The starting design is a nanobody (VHH) that has no settled pose on its target, a DUF5348 domain-containing protein from Pseudomonadaceae. Nothing here is measured: structures and binding effects are all computational predictions. Residues are numbered sequentially along each chain, not by an antibody scheme, and belong to the binder unless called the target's.

Target: MLKPGVRYLLIDLDESIPGYLLDNIYYEDGHRCGELKDGTFYYNMIDGITGEPKYPDGRAGHLDGMEIIRVGDGLRFRLEPEDA

Starting nanobody: QVQLVESGGGLVQPGGSLRLSCAASGFTLRNYAMSWVRQAPGEGFEWVSSISKIGLTEDGDSAKGRFTTSRDDAKNTLYLQMSNLQPEDTGVYYCATAKRSGMTVTYESWGQGTQVTVSS

## Mutant 1: I54->D

CDR2's I54 has no definable partner to begin with. The predicted effect of I54->D on binding is unfavorable. The mutant also lacks a reliable pose, so contacts cannot explain why.

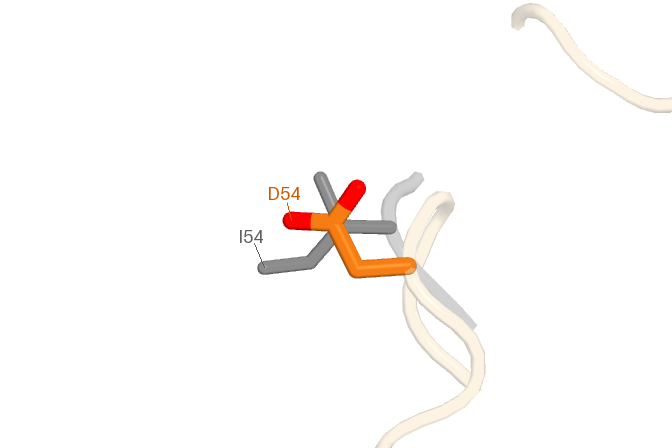
I54->D, with no target residue close enough to draw; close-ups show old side chains gray, new ones orange and target residues blue. Each close-up shows one of several predicted models, with close polar atoms joined by dashes; some don't hold up in repeat predictions, and the text doesn't count them.

## Mutant 2: E58->Q/M103->T

Let's talk about E58->Q/M103->T, in CDR2 and CDR3, where neither old residue has assignable contacts. The pair is predicted to help binding and becomes the parent sequence. A pose emerges: Q58 rests against target M45, K54 and Y55, hydrogen-bonding to the backbone of the last two, while T103 grazes target I46 and G51. Unlike glutamate, glutamine can donate to backbone carbonyls, which may matter, though neither swap is isolated.

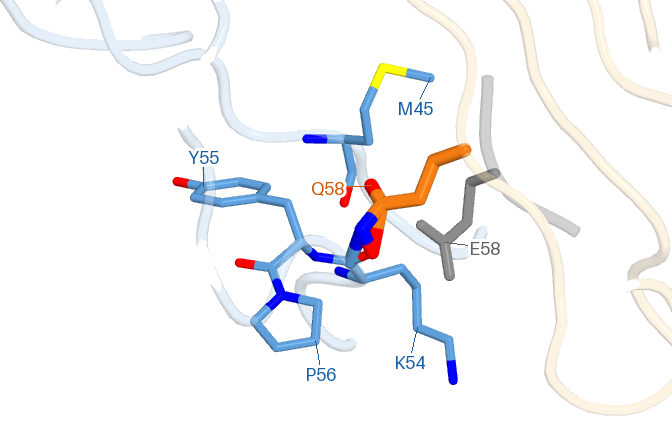
E58->Q with target M45, K54, Y55 and P56.

## Mutant 3: R30->Y/L56->W

CDR1's R30 forms a salt bridge with target D14, and CDR2's L56 lies against target Y43, A60 and R70. Built from the parent sequence, R30->Y/L56->W is predicted to be much the weaker binder. The pose becomes uncertain, perhaps through lost charge, crowding by tryptophan, or both.

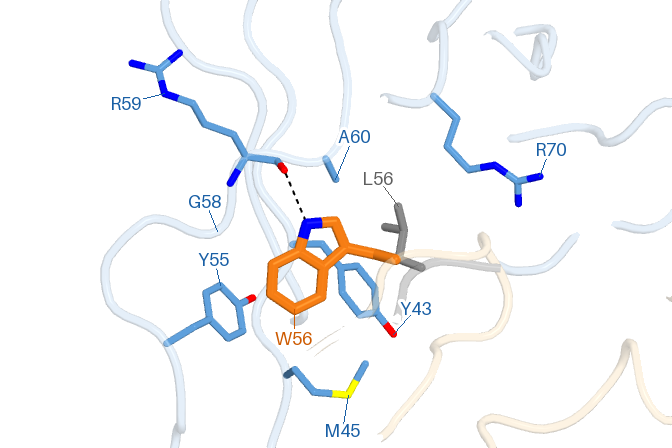
L56->W with target Y43, A60 and R70.

## Mutant 4: R100->P

CDR3's R100 touches target H31, C33 and I46, and hydrogen-bonds to the target's N44 backbone and, through its own backbone, to H31. R100->P is likely a wash and is not kept. Proline retains the H31 and C33 contacts, suggesting that arginine's reach and charge add little.

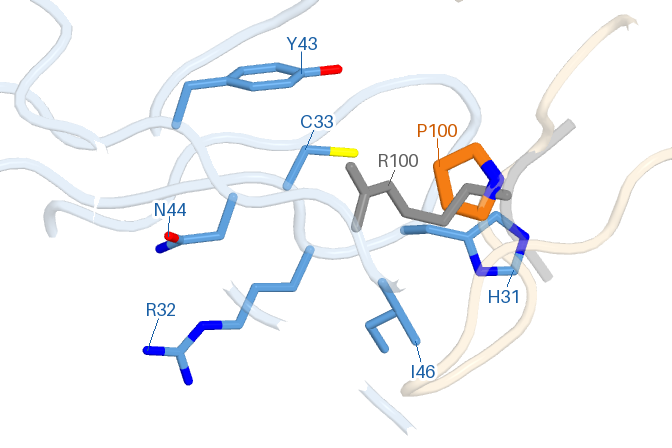
R100->P with target H31, C33, N44 and I46.

## Mutant 5: K53->H/G55->R

In CDR2, K53 pairs with target D29, leans on target P18 and E28, and hydrogen-bonds to the P18 backbone; G55 skims target R70. Computationally, K53->H/G55->R binds far less favorably than the parent sequence. No reliable pose remains. Histidine probably cannot replace lysine beside those acids, and the new arginine may repel target R70.

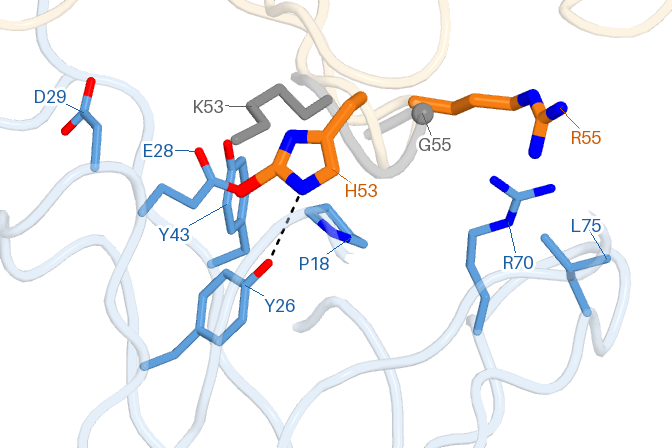
K53->H/G55->R with target P18, E28, D29 and R70.

## Mutant 6: A33->W

CDR1's A33 makes no lasting contact. The predicted effect of A33->W is strongly favorable, and this becomes the parent sequence. The indole settles on target I46, plausibly covering hydrophobic surface that alanine cannot reach. N31 also gains a hydrogen bond to target S16, while R30 loses its salt bridge.

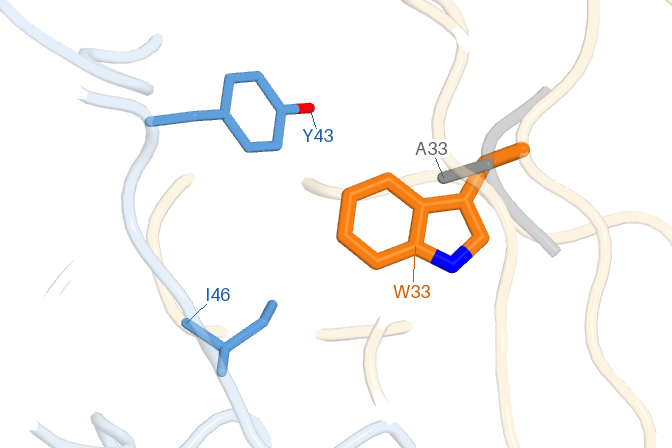
A33->W with target Y43 and I46.

## Mutant 7: N31->L/S101->T

CDR1's N31 hydrogen-bonds to target D14 and S16, and CDR3's S101 brushes target H31. N31->L/S101->T leaves predicted binding about unchanged, so the parent sequence stays. L31 only grazes target S16, and T101 sits much as serine does. R30 regains its bridge to target D14, possibly offsetting the lost hydrogen bonds.

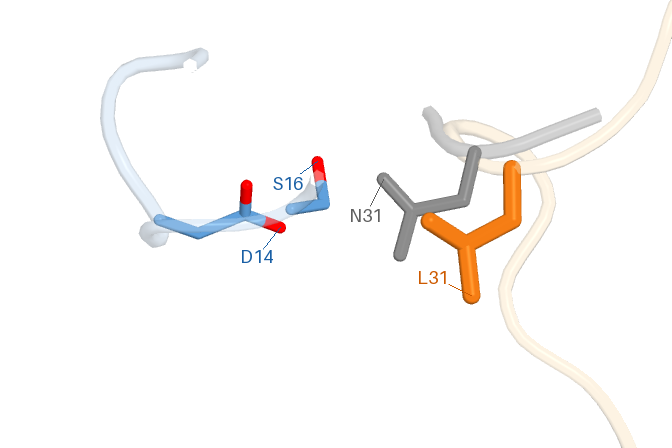
N31->L with target D14 and S16.

## Mutant 8: T103->N/Y107->W

In CDR3, T103 skims target T50, G51 and E52, while Y107 hydrogen-bonds to the target's G48 backbone and rests on its I49. The T103->N/Y107->W mutant is predicted to be the weaker binder. Yet W107 keeps both interactions and N103 stays peripheral, so the contacts offer no clear explanation.

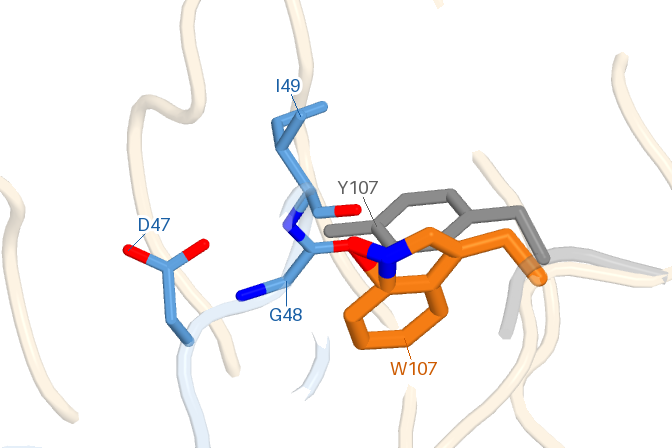
Y107->W with target D47, G48 and I49, the old binder overlaid on the new pose.

## Mutant 9: S52->Q/I54->E

In CDR2, S52 touches target Y43. I54 nestles among target P18, F41, Y43 and F77, its backbone hydrogen-bonding to target R70. S52->Q/I54->E is likely a major setback. The pose is no longer dependable, plausibly because a carboxylate suits that hydrophobic pocket poorly, though glutamine may contribute.

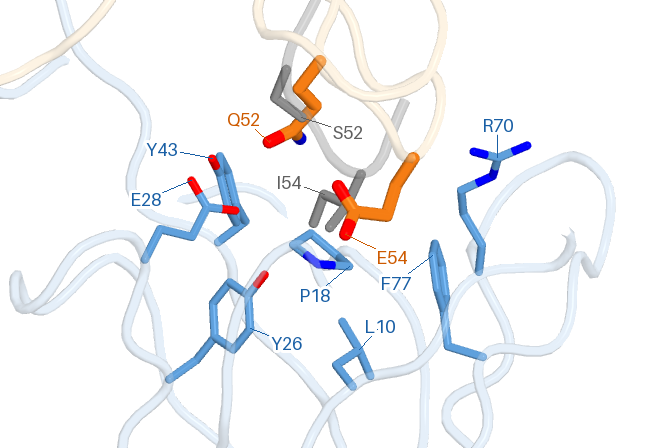
S52->Q/I54->E overlaid on the earlier pose, with target P18, Y26, Y43 and F77.

## Mutant 10: S52->L/T104->K

S52 lies against target Y43, while CDR3's T104 has no persistent partner. Computationally, S52->L/T104->K binds far more favorably, and it becomes the parent sequence. L52 stays on target Y43 and K104 just reaches target T50; I54 picks up target Y26, and L56 target V71. Leucine offers the ring more nonpolar surface, but lysine could also help on this acidic target.

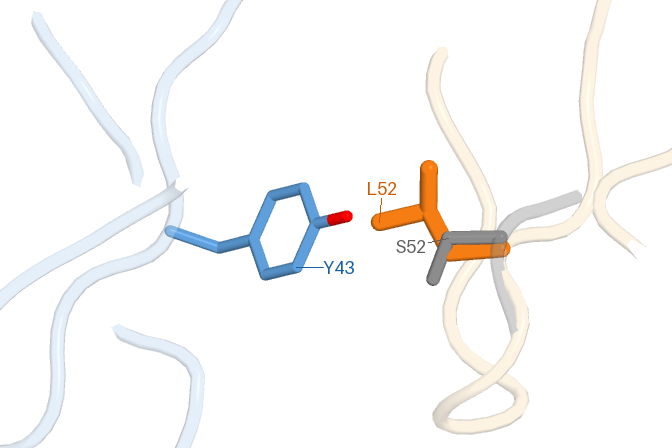
S52->L with target Y43.

## Mutant 11: N31->R/V105->F

N31 hydrogen-bonds to target D14 and S16, and CDR3's V105 sits on target G48. The predicted effect of N31->R/V105->F is strongly unfavorable. R31 forms a salt bridge with target D14, and F105 spreads over target I46, G48 and G51. These apparently reasonable contacts do not account for the loss.

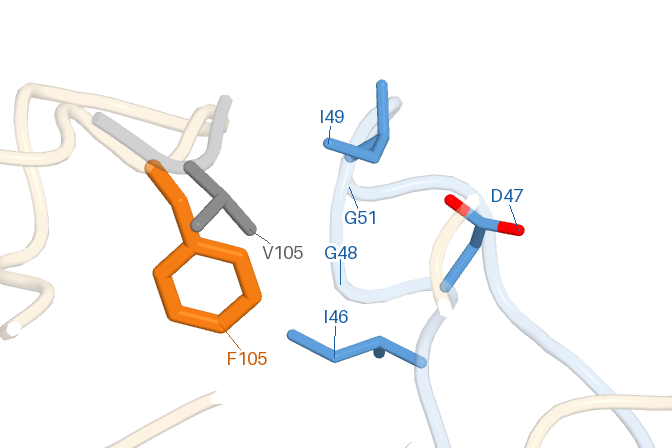
V105->F with target I46, G48 and G51.

## Mutant 12: I54->Y/L56->E

Let's talk about I54->Y/L56->E. I54 sits among target P18, Y26, Y43 and F77, and L56 against target A60, R70 and V71. The pair is predicted to hurt binding badly, and no trustworthy pose survives. Tyrosine may overfill the pocket, while glutamate gives up leucine's nonpolar packing.

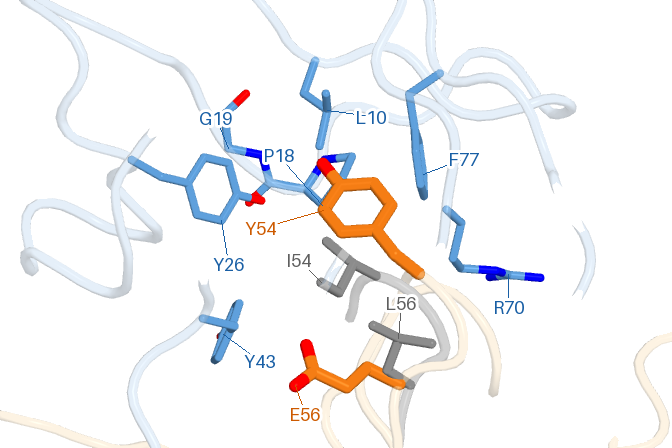
I54->Y/L56->E overlaid on the earlier pose, with target P18, Y26, Y43, R70 and F77.

## Mutant 13: N31->K/G55->M

N31 bonds to target D14 and S16, while G55 hardly meets target R70. N31->K/G55->M is predicted to bind much more weakly than the parent sequence. K31 pairs with target D14, and M55 reaches target Y43 and A60, contacts that I54 and L56 respectively lose. Methionine may be displacing its neighbors, although both mutants with a positive residue at 31 fare badly.

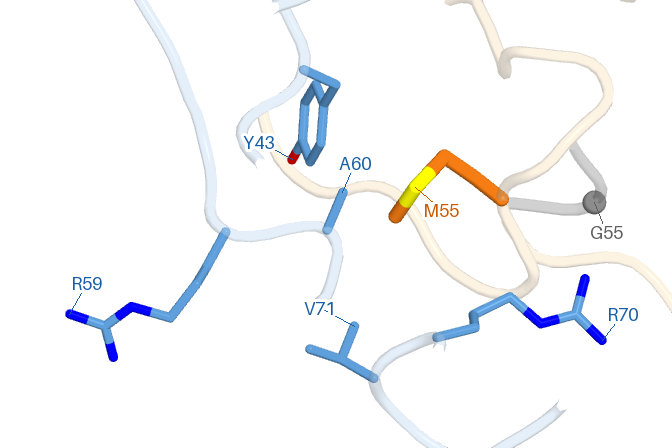
G55->M with target Y43, A60 and R70.

## Mutant 14: G102->A/Y107->T

In CDR3, the G102 backbone hydrogen-bonds to target H31, and Y107 to the target's G48 backbone. G102->A/Y107->T is likely a large setback. A102 keeps its bond, but T107 makes no steady contact. Threonine is probably too short, though a cost from replacing glycine remains possible.

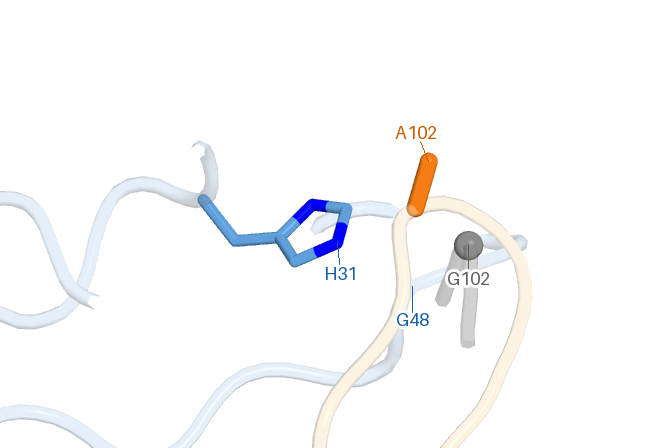
G102->A with target H31 and G48.

## Mutant 15: R30->S/D59->G

R30 now forms a salt bridge with target D12, and CDR2's D59 brushes target M45. Computationally, R30->S/D59->G binds far less favorably than the parent sequence. The pose becomes unreliable; lost charge pairing or a loop loosened by glycine could be responsible.

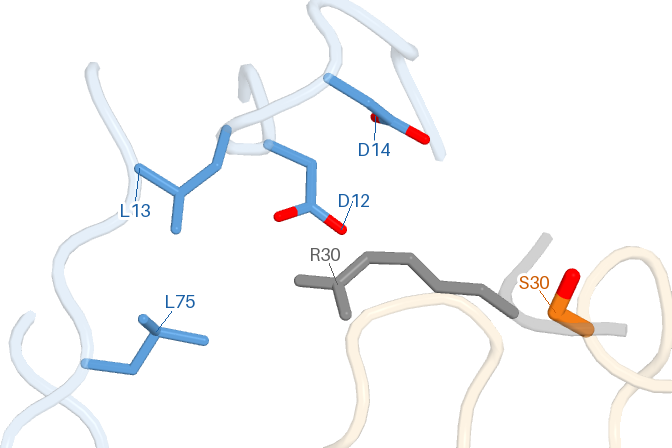
R30->S with target D12, L13 and D14.

## Mutant 16: L52->S/Q58->E

L52 rests on target Y43, while Q58 touches target M45 and hydrogen-bonds to the target's N44 backbone. Restoring both starting residues is strongly unfavorable for predicted binding. S52 touches target Y43 and M45, and E58 trades the hydrogen bond for a salt bridge with target K54. I54 loses target Y26 and L56 loses target V71, suggesting poorer CDR2 seating that the bridge cannot repay.

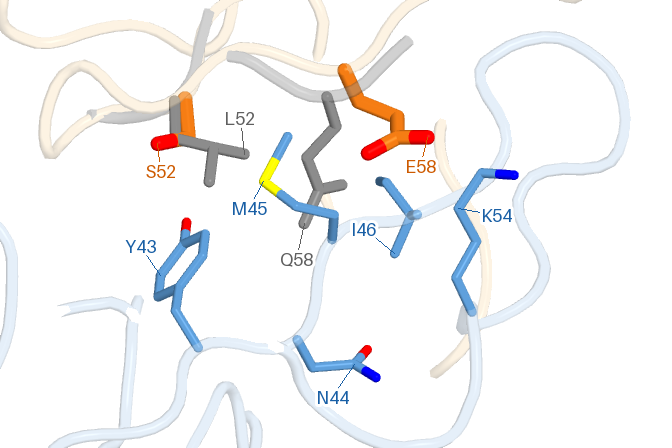
L52->S/Q58->E with target Y43, N44, M45 and K54.

## Mutant 17: W33->F/R100->L

W33 covers target I46, and R100 leans on target H31. W33->F/R100->L is predicted to hurt binding greatly. L100 touches target H31 and I46, but F33 has no stable partner. Since position 100 tolerates proline in an earlier parent sequence, the smaller ring at 33 is the likelier cause.

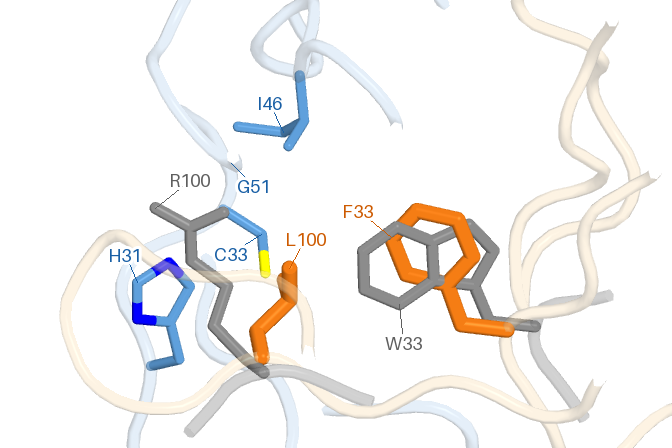
W33->F/R100->L with target H31, C33 and I46.

## Mutant 18: T103->H

T103 only grazes target T50 and G51. The T103->H mutant is predicted to be neither stronger nor weaker, and is not kept. Histidine skims the same residues, as might be expected at the interface's edge.

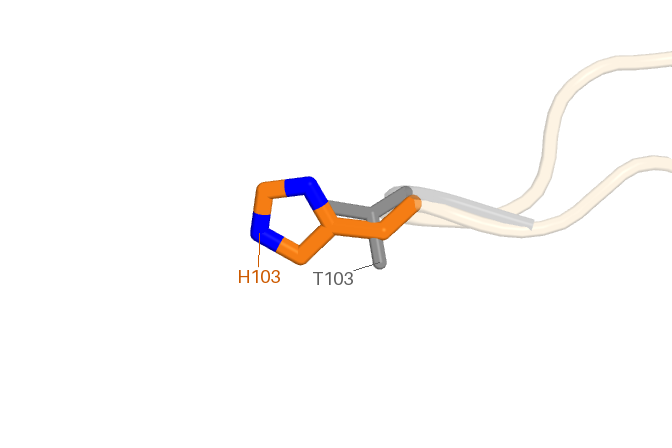
T103->H, with no target residue close enough to draw.

## Mutant 19: Y107->R

Y107 hydrogen-bonds to the target's G48 backbone. Y107->R is likely a severe setback. Arginine finds no lasting contact and the pose shifts, with framework W47 losing target D47 and V105 losing target G48. Tyrosine probably holds its donor in place in a way that flexible arginine cannot.

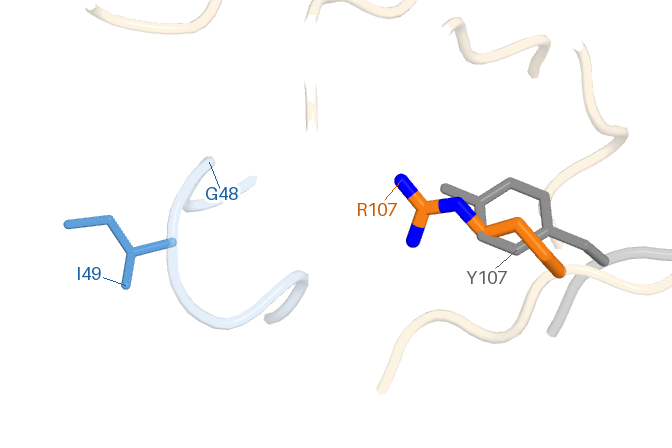
Y107->R with target G48 and I49.

## What the target wants

The best design is mutant 10, carrying A33->W/S52->L/E58->Q/M103->T/T104->K. It has a confidently modelled interface and far better predicted binding than the start.

Final sequence: QVQLVESGGGLVQPGGSLRLSCAASGFTLRNYWMSWVRQAPGEGFEWVSSILKIGLTQDGDSAKGRFTTSRDDAKNTLYLQMSNLQPEDTGVYYCATAKRSGTKVTYESWGQGTQVTVSS

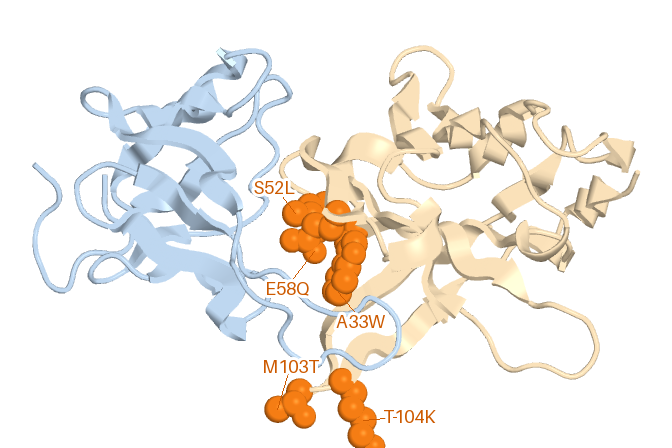
The final complex, target pale blue and binder pale orange, with side chains changed from the start as orange spheres.

The predictions favor nonpolar cover for the target's M45 to I49 loop: W33 on target I46, with framework V37 and W47 (never varied) on target I49, and Y107 bonding to the target's G48 backbone. In CDR2 they favor aliphatic L52, I54 and L56 across the patch around target Y43, glycine at 55, and a neutral amide at 58. Positive R30 and K53 meet target D12 and D29. Positions 100 and 103 look more forgiving.

The predictions disfavor acids at 54, 56 and 58, more bulk at 54 to 56 or 105, positive charge at 31, a smaller ring at 33, and replacing Y107. Most of these warnings come from paired swaps, so individual blame is uncertain; the firmest evidence supports tryptophan at 33 and tyrosine at 107.